Researcher: The target is a nitroreductase family deazaflavin-dependent oxidoreductase from Mycobacteriaceae.

Target sequence: MSESNTVPPWVNKMVRGVLRSPLHPVLSSNIALFTFTGRKSGKEYNVAATYVRDGDVLTVFTDRAWAKNLRDGRAVTALVRGKRLDGTAELTTGPQIAGPLAELLHKVPRDAKYHNVRRNADGSFNQSDIDRAAAGESMVTIRLS

Starting minibinder: SMENVYENLFEFMMEILREAMPEKYKKYNKKLYENMEKALKELKSLKTREEKEEFAADFILKYLQFMLYLANQ

Predicted starting complex, target first:
């Protein structure tokens, strides 16, 4: 078995179709496909999630259980704007992820409903909702190689 | 139109689902089409291109995530 994760052909076909559509500007700038091996099962997983990128680091927030597989330097492959990038993952939980989550929402405001974060009357994101979301979610940090 | 873009992309993804996971397609195709028709009605009611684009993109993303979830089963 190859040491790198591989994206199934049908997933590639689907991603290519989306990228060729008029919707690609909304989807491709901040959605990536992540491929990794399940910690307990040994199975290969493919998930799509919102990310933000800063240099060689991708950051993802999720309340889904698959995030537990993306920790302790474990290998992950990301398909970002059609390009395959390999990296290693660390998982962070706790109230300190609220700041980074707020930064993601500033960069990708449409993601707020995914986290159930309301806007205040002045247009800013509701801080109490951000804190609640952070308490129930994990921050996955992927350092690209 | 955005409605046509949405319908074409949904049908393309349904074709991929049928080819890649025929048993999952058989189990879920009716529900997925029902959800698509409901979303199409809402899409038609939106006033601006920006609203339509965001709505369509959100639905397509949810469908993609569902297909990946099915494959991970």
């Amino acid at each position: 078995m190859s040491e790198s994760n591989t994206v199934p052909p049908w997933v590639n076909k689907m991603v290519r179709g989306v990228l060729r559509s008029p919707l690609h500007p909304v989807l491709s700038s901040n959605i990536a496909l992540f491929t990794f091996t399940g910690r307990k099962s040994g199975k290969e997983y493919n998930v799509a999630a919102t990310y933000v990128r800063d240099g060689d680091v991708l950051t993802v927030f999720t309340d889904r259980a698959w995030a537990k597989n993306l920790r302790d330097g474990r290998a992950v492959t990301a398909l970002v704007r059609g390009k395959r990038l390999d990296g290693t993952a660390e998982l962070t939980t706790g109230p300190q992820i609220a700041g980074p989550l707020a930064e993601l929402l500033h960069k990708v405001p449409r993601d707020a409903k995914y986290h159930n974060v309301r806007r205040n009357a002045d247009g800013s994101f509701n801080q109490s909702d951000i804190d609640r979301a952070a308490a129930g979610e994990s921050m996955v940090t992927i350092r690209l190689s | 139109s955005m409605e046509n873009v949405y319908e074409n992309l949904f049908e393309f993804m349904m074709e991929i689902l049928r080819e890649a996971m025929p048993e999952k397609y058989k189990k879920y195709n009716k529900k997925l089409y029902e959800n698509m028709e409901k979303a199409l009605k809402e899409l038609k009611s939106l006033k601006t291109r920006e609203e339509k684009e965001e709505f369509a993109a959100d639905f397509i993303l949810k469908y993609l995530q569902f297909m990946l979830y099915l494959a991970n089963q």

Modeller: All structures and changes in binding discussed here are computed, not measured.

Researcher: The first mutant is Glu50Lys, in the binder's third helix, where the glutamate makes no lasting contact with the target. What happens?

Modeller: It is predicted to impair binding. The lysine finds no partner either, but the binder shifts, and its Met2, Val5 and Phe12 lose contacts while others form. The charge reversal may act indirectly.

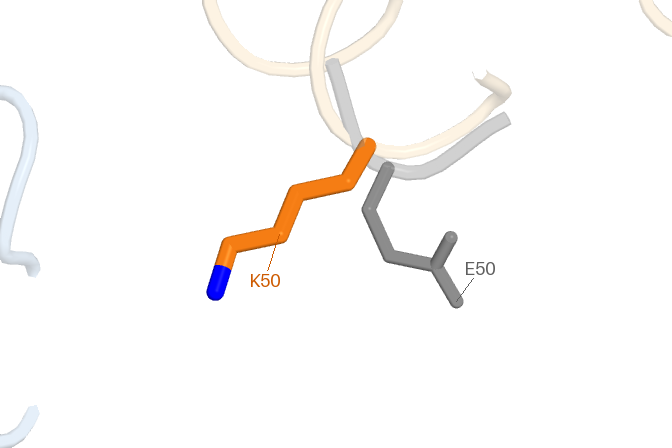
Glu50Lys, with the old side chain gray and the new one orange; target residues, blue in these close-ups, are too distant to appear here. The close-ups each come from a single predicted structure, whose polar contacts are dashed; the description keeps to bonds found in a majority of the models.

Researcher: Back on the parent, Asp58 in that helix forms a salt bridge with the target's Arg110. What about Asp58Gln?

Modeller: A large predicted loss, with no reliable placement of the binder. Glutamine can hydrogen-bond but is uncharged, so the negative charge probably matters here.

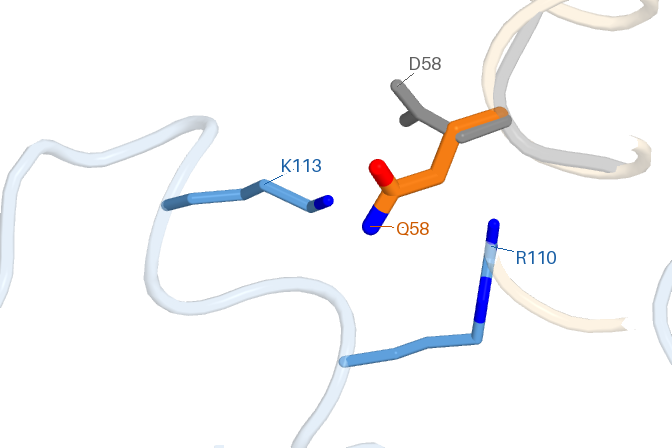
Asp58Gln beside the target's Arg110 and Lys113.

Researcher: And Ala39Asp? The alanine lies in the second helix, off the interface.

Modeller: The predicted effect is negative. The aspartate stays off the target, yet contacts of the binder's first helix rearrange. Aspartate suits helices less well than alanine, which might unsettle the fold.

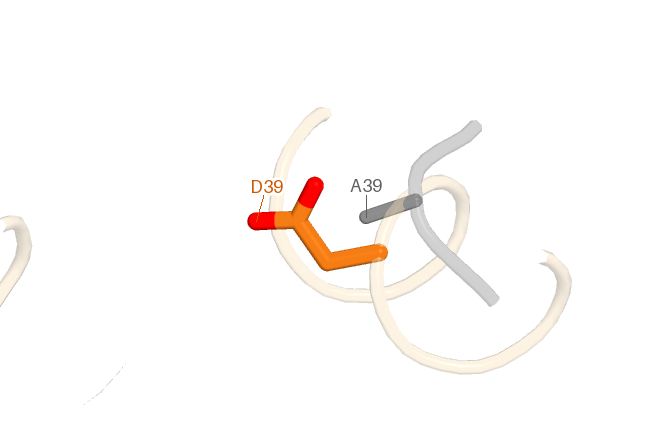
Ala39Asp, with no target residue near enough to draw.

Researcher: Next is Met2Val/Tyr69Glu. Met2, in the first helix, rests on the target's Leu23, and Tyr69, in the third, grazes the target's Arg64.

Modeller: The pair is predicted to be tolerated, with about the same binding, and the parent stays. Val2 lets go of Leu23, while Glu69 forms a salt bridge with Arg64. These may offset each other, or neither may matter much.

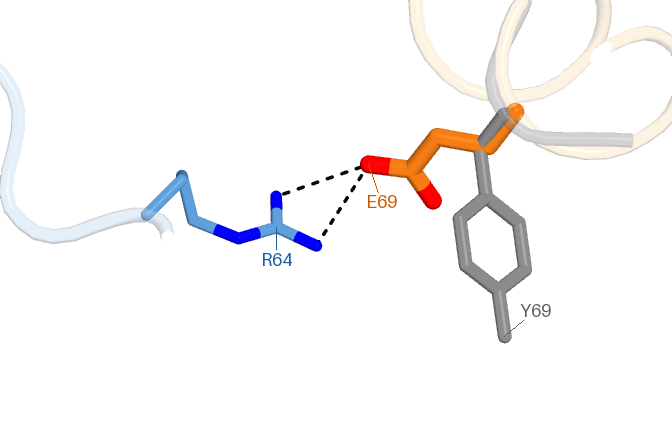
Tyr69Glu beside the target's Arg64.

Researcher: Leu68, in the third helix, nestles among the target's Val11, Leu33, Asn46, Val47 and Ala48. How does Leu68Gln fare?

Modeller: It is predicted to be severely damaging, and the model cannot settle on a bound arrangement. Burying a polar amide in this largely hydrophobic pocket is probably costly.

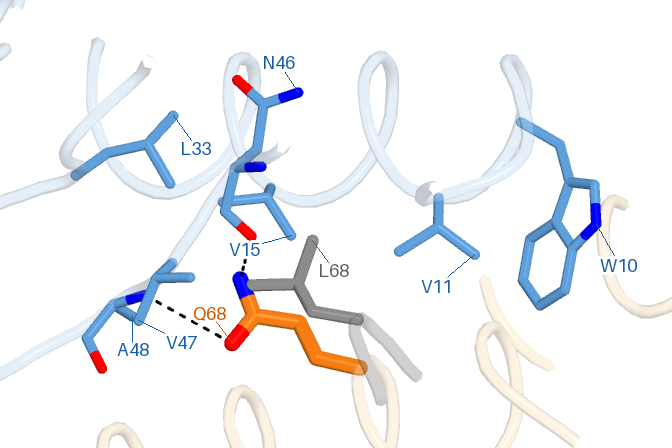
Leu68Gln with the target's Trp10, Val11, Val15, Leu33, Asn46, Val47 and Ala48.

Researcher: What about Leu17Phe/Leu64Phe? Leu17, in the first helix, has no regular target partner, while Leu64, in the third, lies against the target's Met14 and Ala48.

Modeller: Together they are computed to be strongly unfavorable, leaving no trustworthy complex. Either ring might crowd its surroundings, and this mutant cannot tell us which.

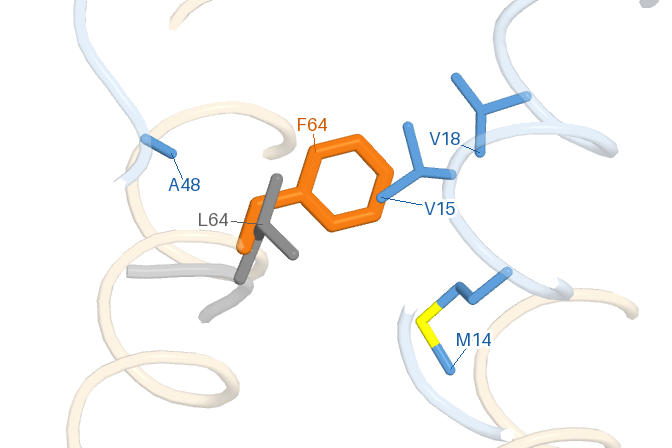
Leu64Phe with the target's Met14, Val15, Val18 and Ala48.

Researcher: Arg18Lys changes a first-helix residue that makes no consistent target contact. Does it matter?

Modeller: It is predicted to improve binding, and this mutant becomes the parent. Lys18 also stays off the target. The binder's Leu9 moves from the target's Val18 to Ser21 and Leu23, and its Met13 picks up Val18. Those shifts do not clearly explain the gain.

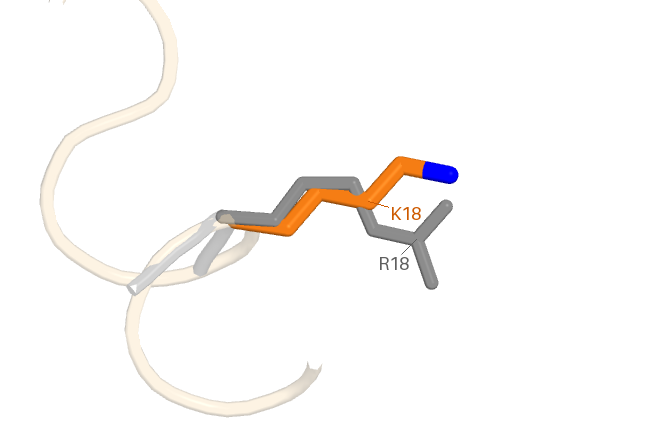
Arg18Lys, with no target residue within drawing range.

Researcher: Now Leu9Val/Gln65His. Leu9 has those contacts with Ser21 and Leu23, and Gln65, in the third helix, hydrogen-bonds to the backbone of the target's Ala48.

Modeller: That gives a predicted loss. Val9 only brushes the target's Val18 and Ser21, and His65 leans on Ala48 without the hydrogen bond. Shorter reach, the missing bond or both could be responsible.

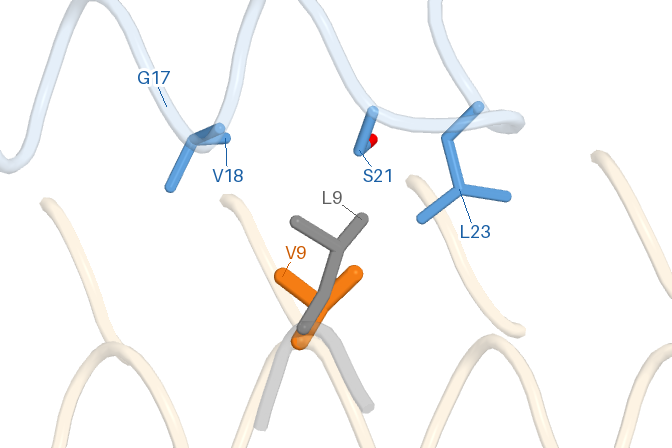
Leu9Val with the target's Gly17, Val18, Ser21 and Leu23.

Researcher: In this parent, Leu17 just skims the target's Met14. What does Leu17Met do?

Modeller: It is predicted to impair binding greatly. Met17 has no lasting target contact, but losing so faint a touch hardly explains the result. Leucine may support the binder's own core in a way flexible methionine cannot.

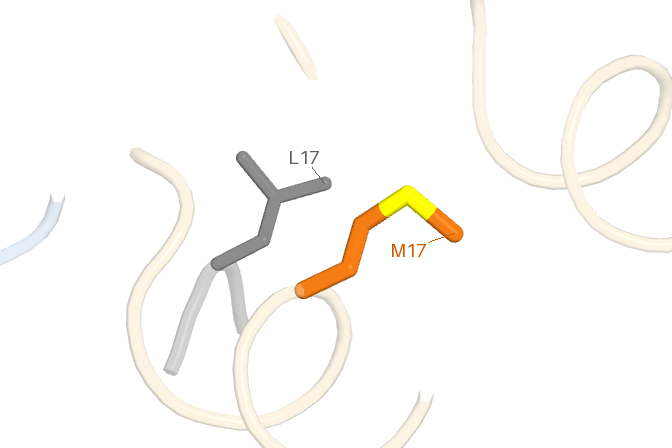
Leu17Met, with no target residue close enough to show.

Researcher: And Leu64Phe alone, replacing the leucine against the target's Met14 and Ala48?

Modeller: A predicted gain, so Phe64 joins Lys18 in the parent. The ring keeps both partners and adds the target's Val15, probably filling the hydrophobic hollow more completely. This suggests that Phe17 was the problem in the earlier pair, although that parent still had Arg18.

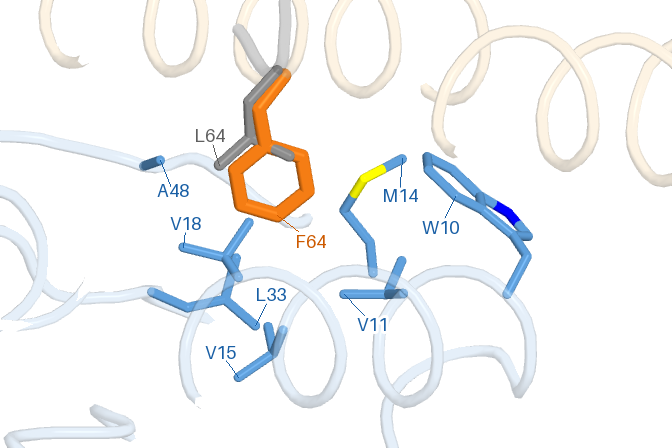
Leu64Phe among the target's Trp10, Val11, Met14, Val15, Val18, Leu33 and Ala48.

Researcher: Lys62, in the third helix, lightly touches the target's Tyr114. What about Lys62Ser?

Modeller: It is computed to be unfavorable. Serine does not reach the target, and the binder's Ala57 loses the target's Leu27, though its Glu54 gains a salt bridge with the target's Lys113. Serine's weaker helix preference may contribute.

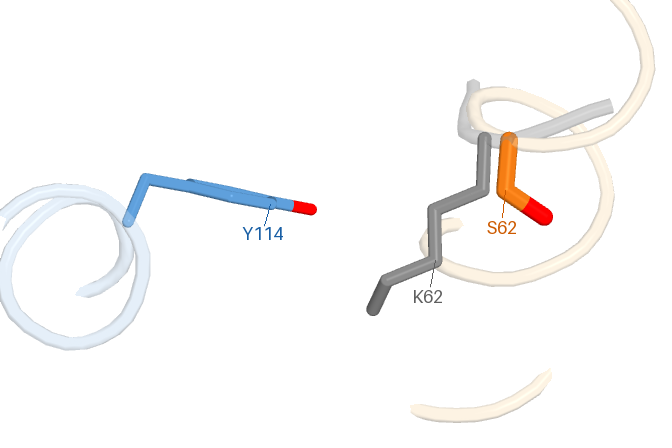
Lys62Ser near the target's Tyr114.

Researcher: Phe59Glu/Ala71Gly changes two third-helix residues. Phe59 has no stable hold on the target, and Ala71 sits against the target's Trp10.

Modeller: The pair is predicted to be advantageous, and both mutations carry forward. Glu59 stays off the target, Gly71 only grazes Trp10, and the binder's Leu9 and Phe12 lose contacts. Nothing there explains the gain, and neither mutation can take the credit alone.

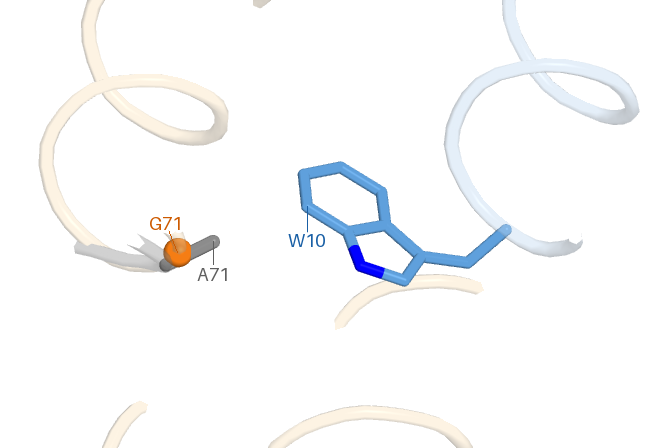
Ala71Gly beside the target's Trp10.

Researcher: How about Phe64His, where the phenyl ring meets the target's Met14, Val15 and Ala48?

Modeller: The predicted effect is strongly negative, and the binder's position becomes uncertain. Histidine is aromatic too, but smaller and polar. Since leucine also docks here, the site seems to need a nonpolar side chain more than a ring as such.

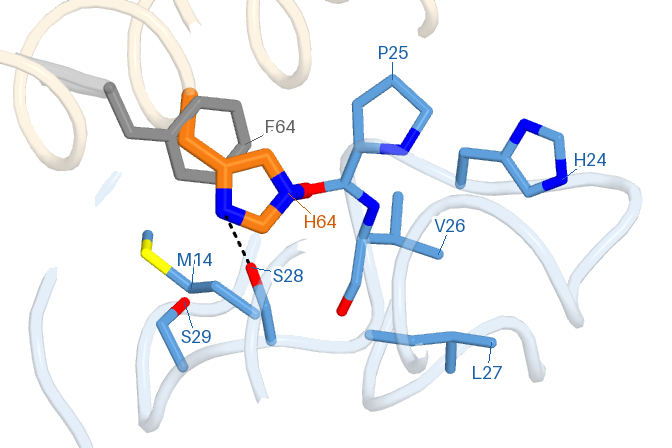
Phe64His, drawn with target residues including Met14, Val26 and Leu27.

Researcher: Glu53, in the third helix, makes glancing contact with the target's Leu23. What does Glu53Arg give?

Modeller: A large predicted loss. Arg53 lies against the target's Val26, and the binder's Met2 loses Leu23 as its Leu9 regains it. The contacts hardly account for so large a drop. Added positive charge may be unwelcome on a helix that faces the target's Arg110 and Lys113.

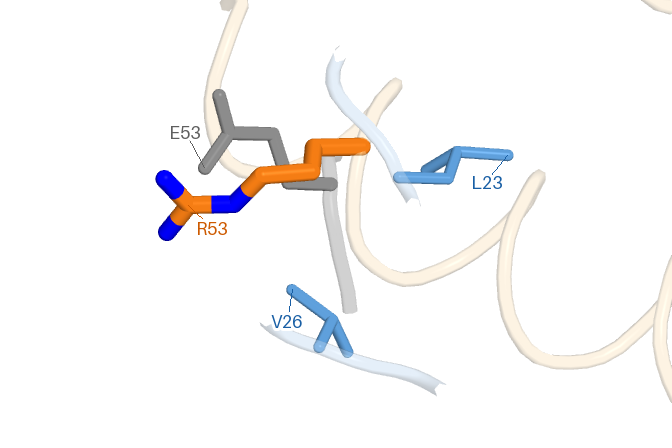
Glu53Arg with the target's Leu23 and Val26.

Researcher: Ile60, in the same helix, brushes the target's Val18, Leu23 and Leu27. And Ile60Tyr?

Modeller: It is predicted to be damaging. Tyrosine presses on Val18 but gives up the two leucines, and the binder's Met2 comes off Leu23. The long, polar-tipped ring probably fits this hydrophobic patch less well.

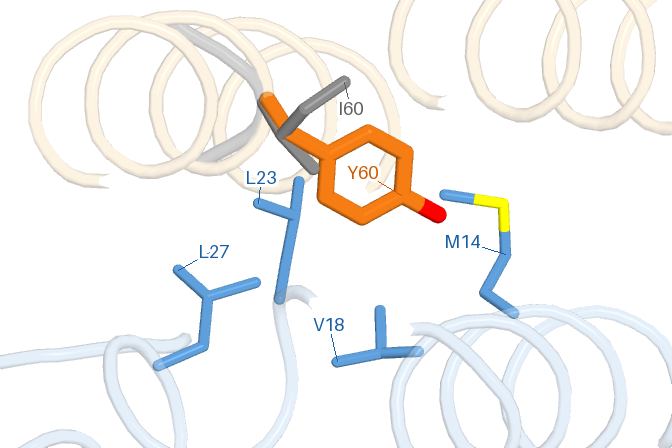
Ile60Tyr with the target's Met14, Val18, Leu23 and Leu27.

Researcher: Phe64Leu/Gly71Ala restores two starting residues. Phe64 touches the target's Met14, Val15 and Ala48, and Gly71 skims its Trp10.

Modeller: This is computed to be highly unfavorable. Ala71 regains firm contact with Trp10, while Leu64 loses Val15. The earlier predicted gain from Leu64Phe alone suggests that removing the ring contributes, but alanine's share is unresolved.

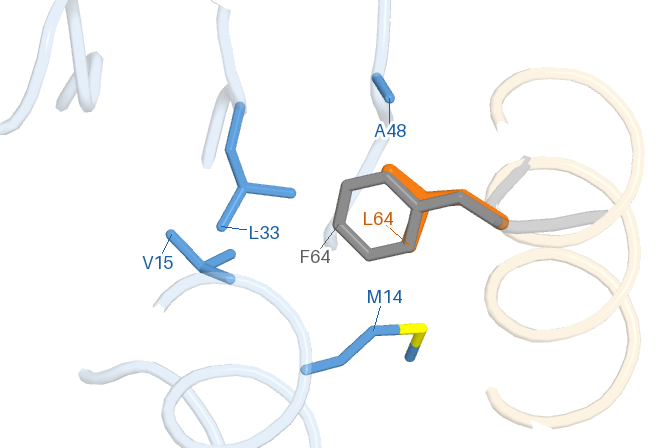
Phe64Leu with the target's Met14, Val15, Leu33 and Ala48.

Researcher: Asn72, at the end of the third helix, rests on the target's Tyr45, hydrogen-bonds to the backbone of its Asn46, and makes a backbone hydrogen bond with its Lys43. What about Asn72Leu?

Modeller: Binding is predicted to be impaired. Leucine keeps the Lys43 and Tyr45 interactions but has no amide to bond with Asn46. That probably leaves a backbone group on the target's strand without a partner.

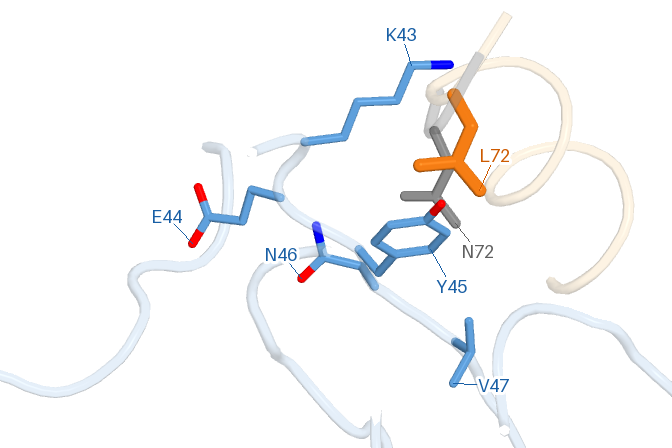
Asn72Leu along the target's Lys43, Glu44, Tyr45, Asn46 and Val47.

Researcher: Which design comes out best overall?

Modeller: The one carrying Arg18Lys/Phe59Glu/Leu64Phe/Ala71Gly, with a confidently modelled interface and a large predicted gain over the start.

Its sequence is: SMENVYENLFEFMMEILKEAMPEKYKKYNKKLYENMEKALKELKSLKTREEKEEFAADEILKYFQFMLYLGNQ

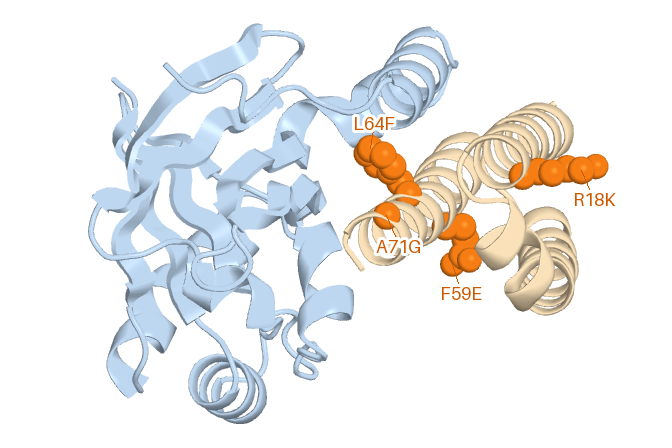
The final complex, with the target pale blue, the binder pale orange and side chains that differ from the start as orange spheres.

Researcher: What does this target want from a binder?

Modeller: The predictions favor a hydrophobic center on the binder's third helix: phenylalanine at 64 against the target's Met14, Val15 and Ala48, and leucine at 68 in the pocket by Val11, Leu33 and Val47. At 60, isoleucine is preferred to tyrosine. The first helix adds nonpolar cover, with Ile16, Ala20 and Met21 around the target's Trp10, though those positions were not varied.

Around that center, they favor specific polar partners. The binder's Asp58 forms salt bridges with the target's Arg110 and Lys113 and a hydrogen bond with Tyr114. Its Asn72 bonds to the backbone of the target's Asn46, and its Gln65 to that of Ala48, although Gln65 was never changed alone.

They argue against polar residues at 64 or 68, removing the charge at 58, and making 50 or 53 positive. They also favor keeping the binder's Leu17, Ala39 and Lys62, and adopting Lys18 and the Glu59 and Gly71 pair, so positions with little or no target contact still need care.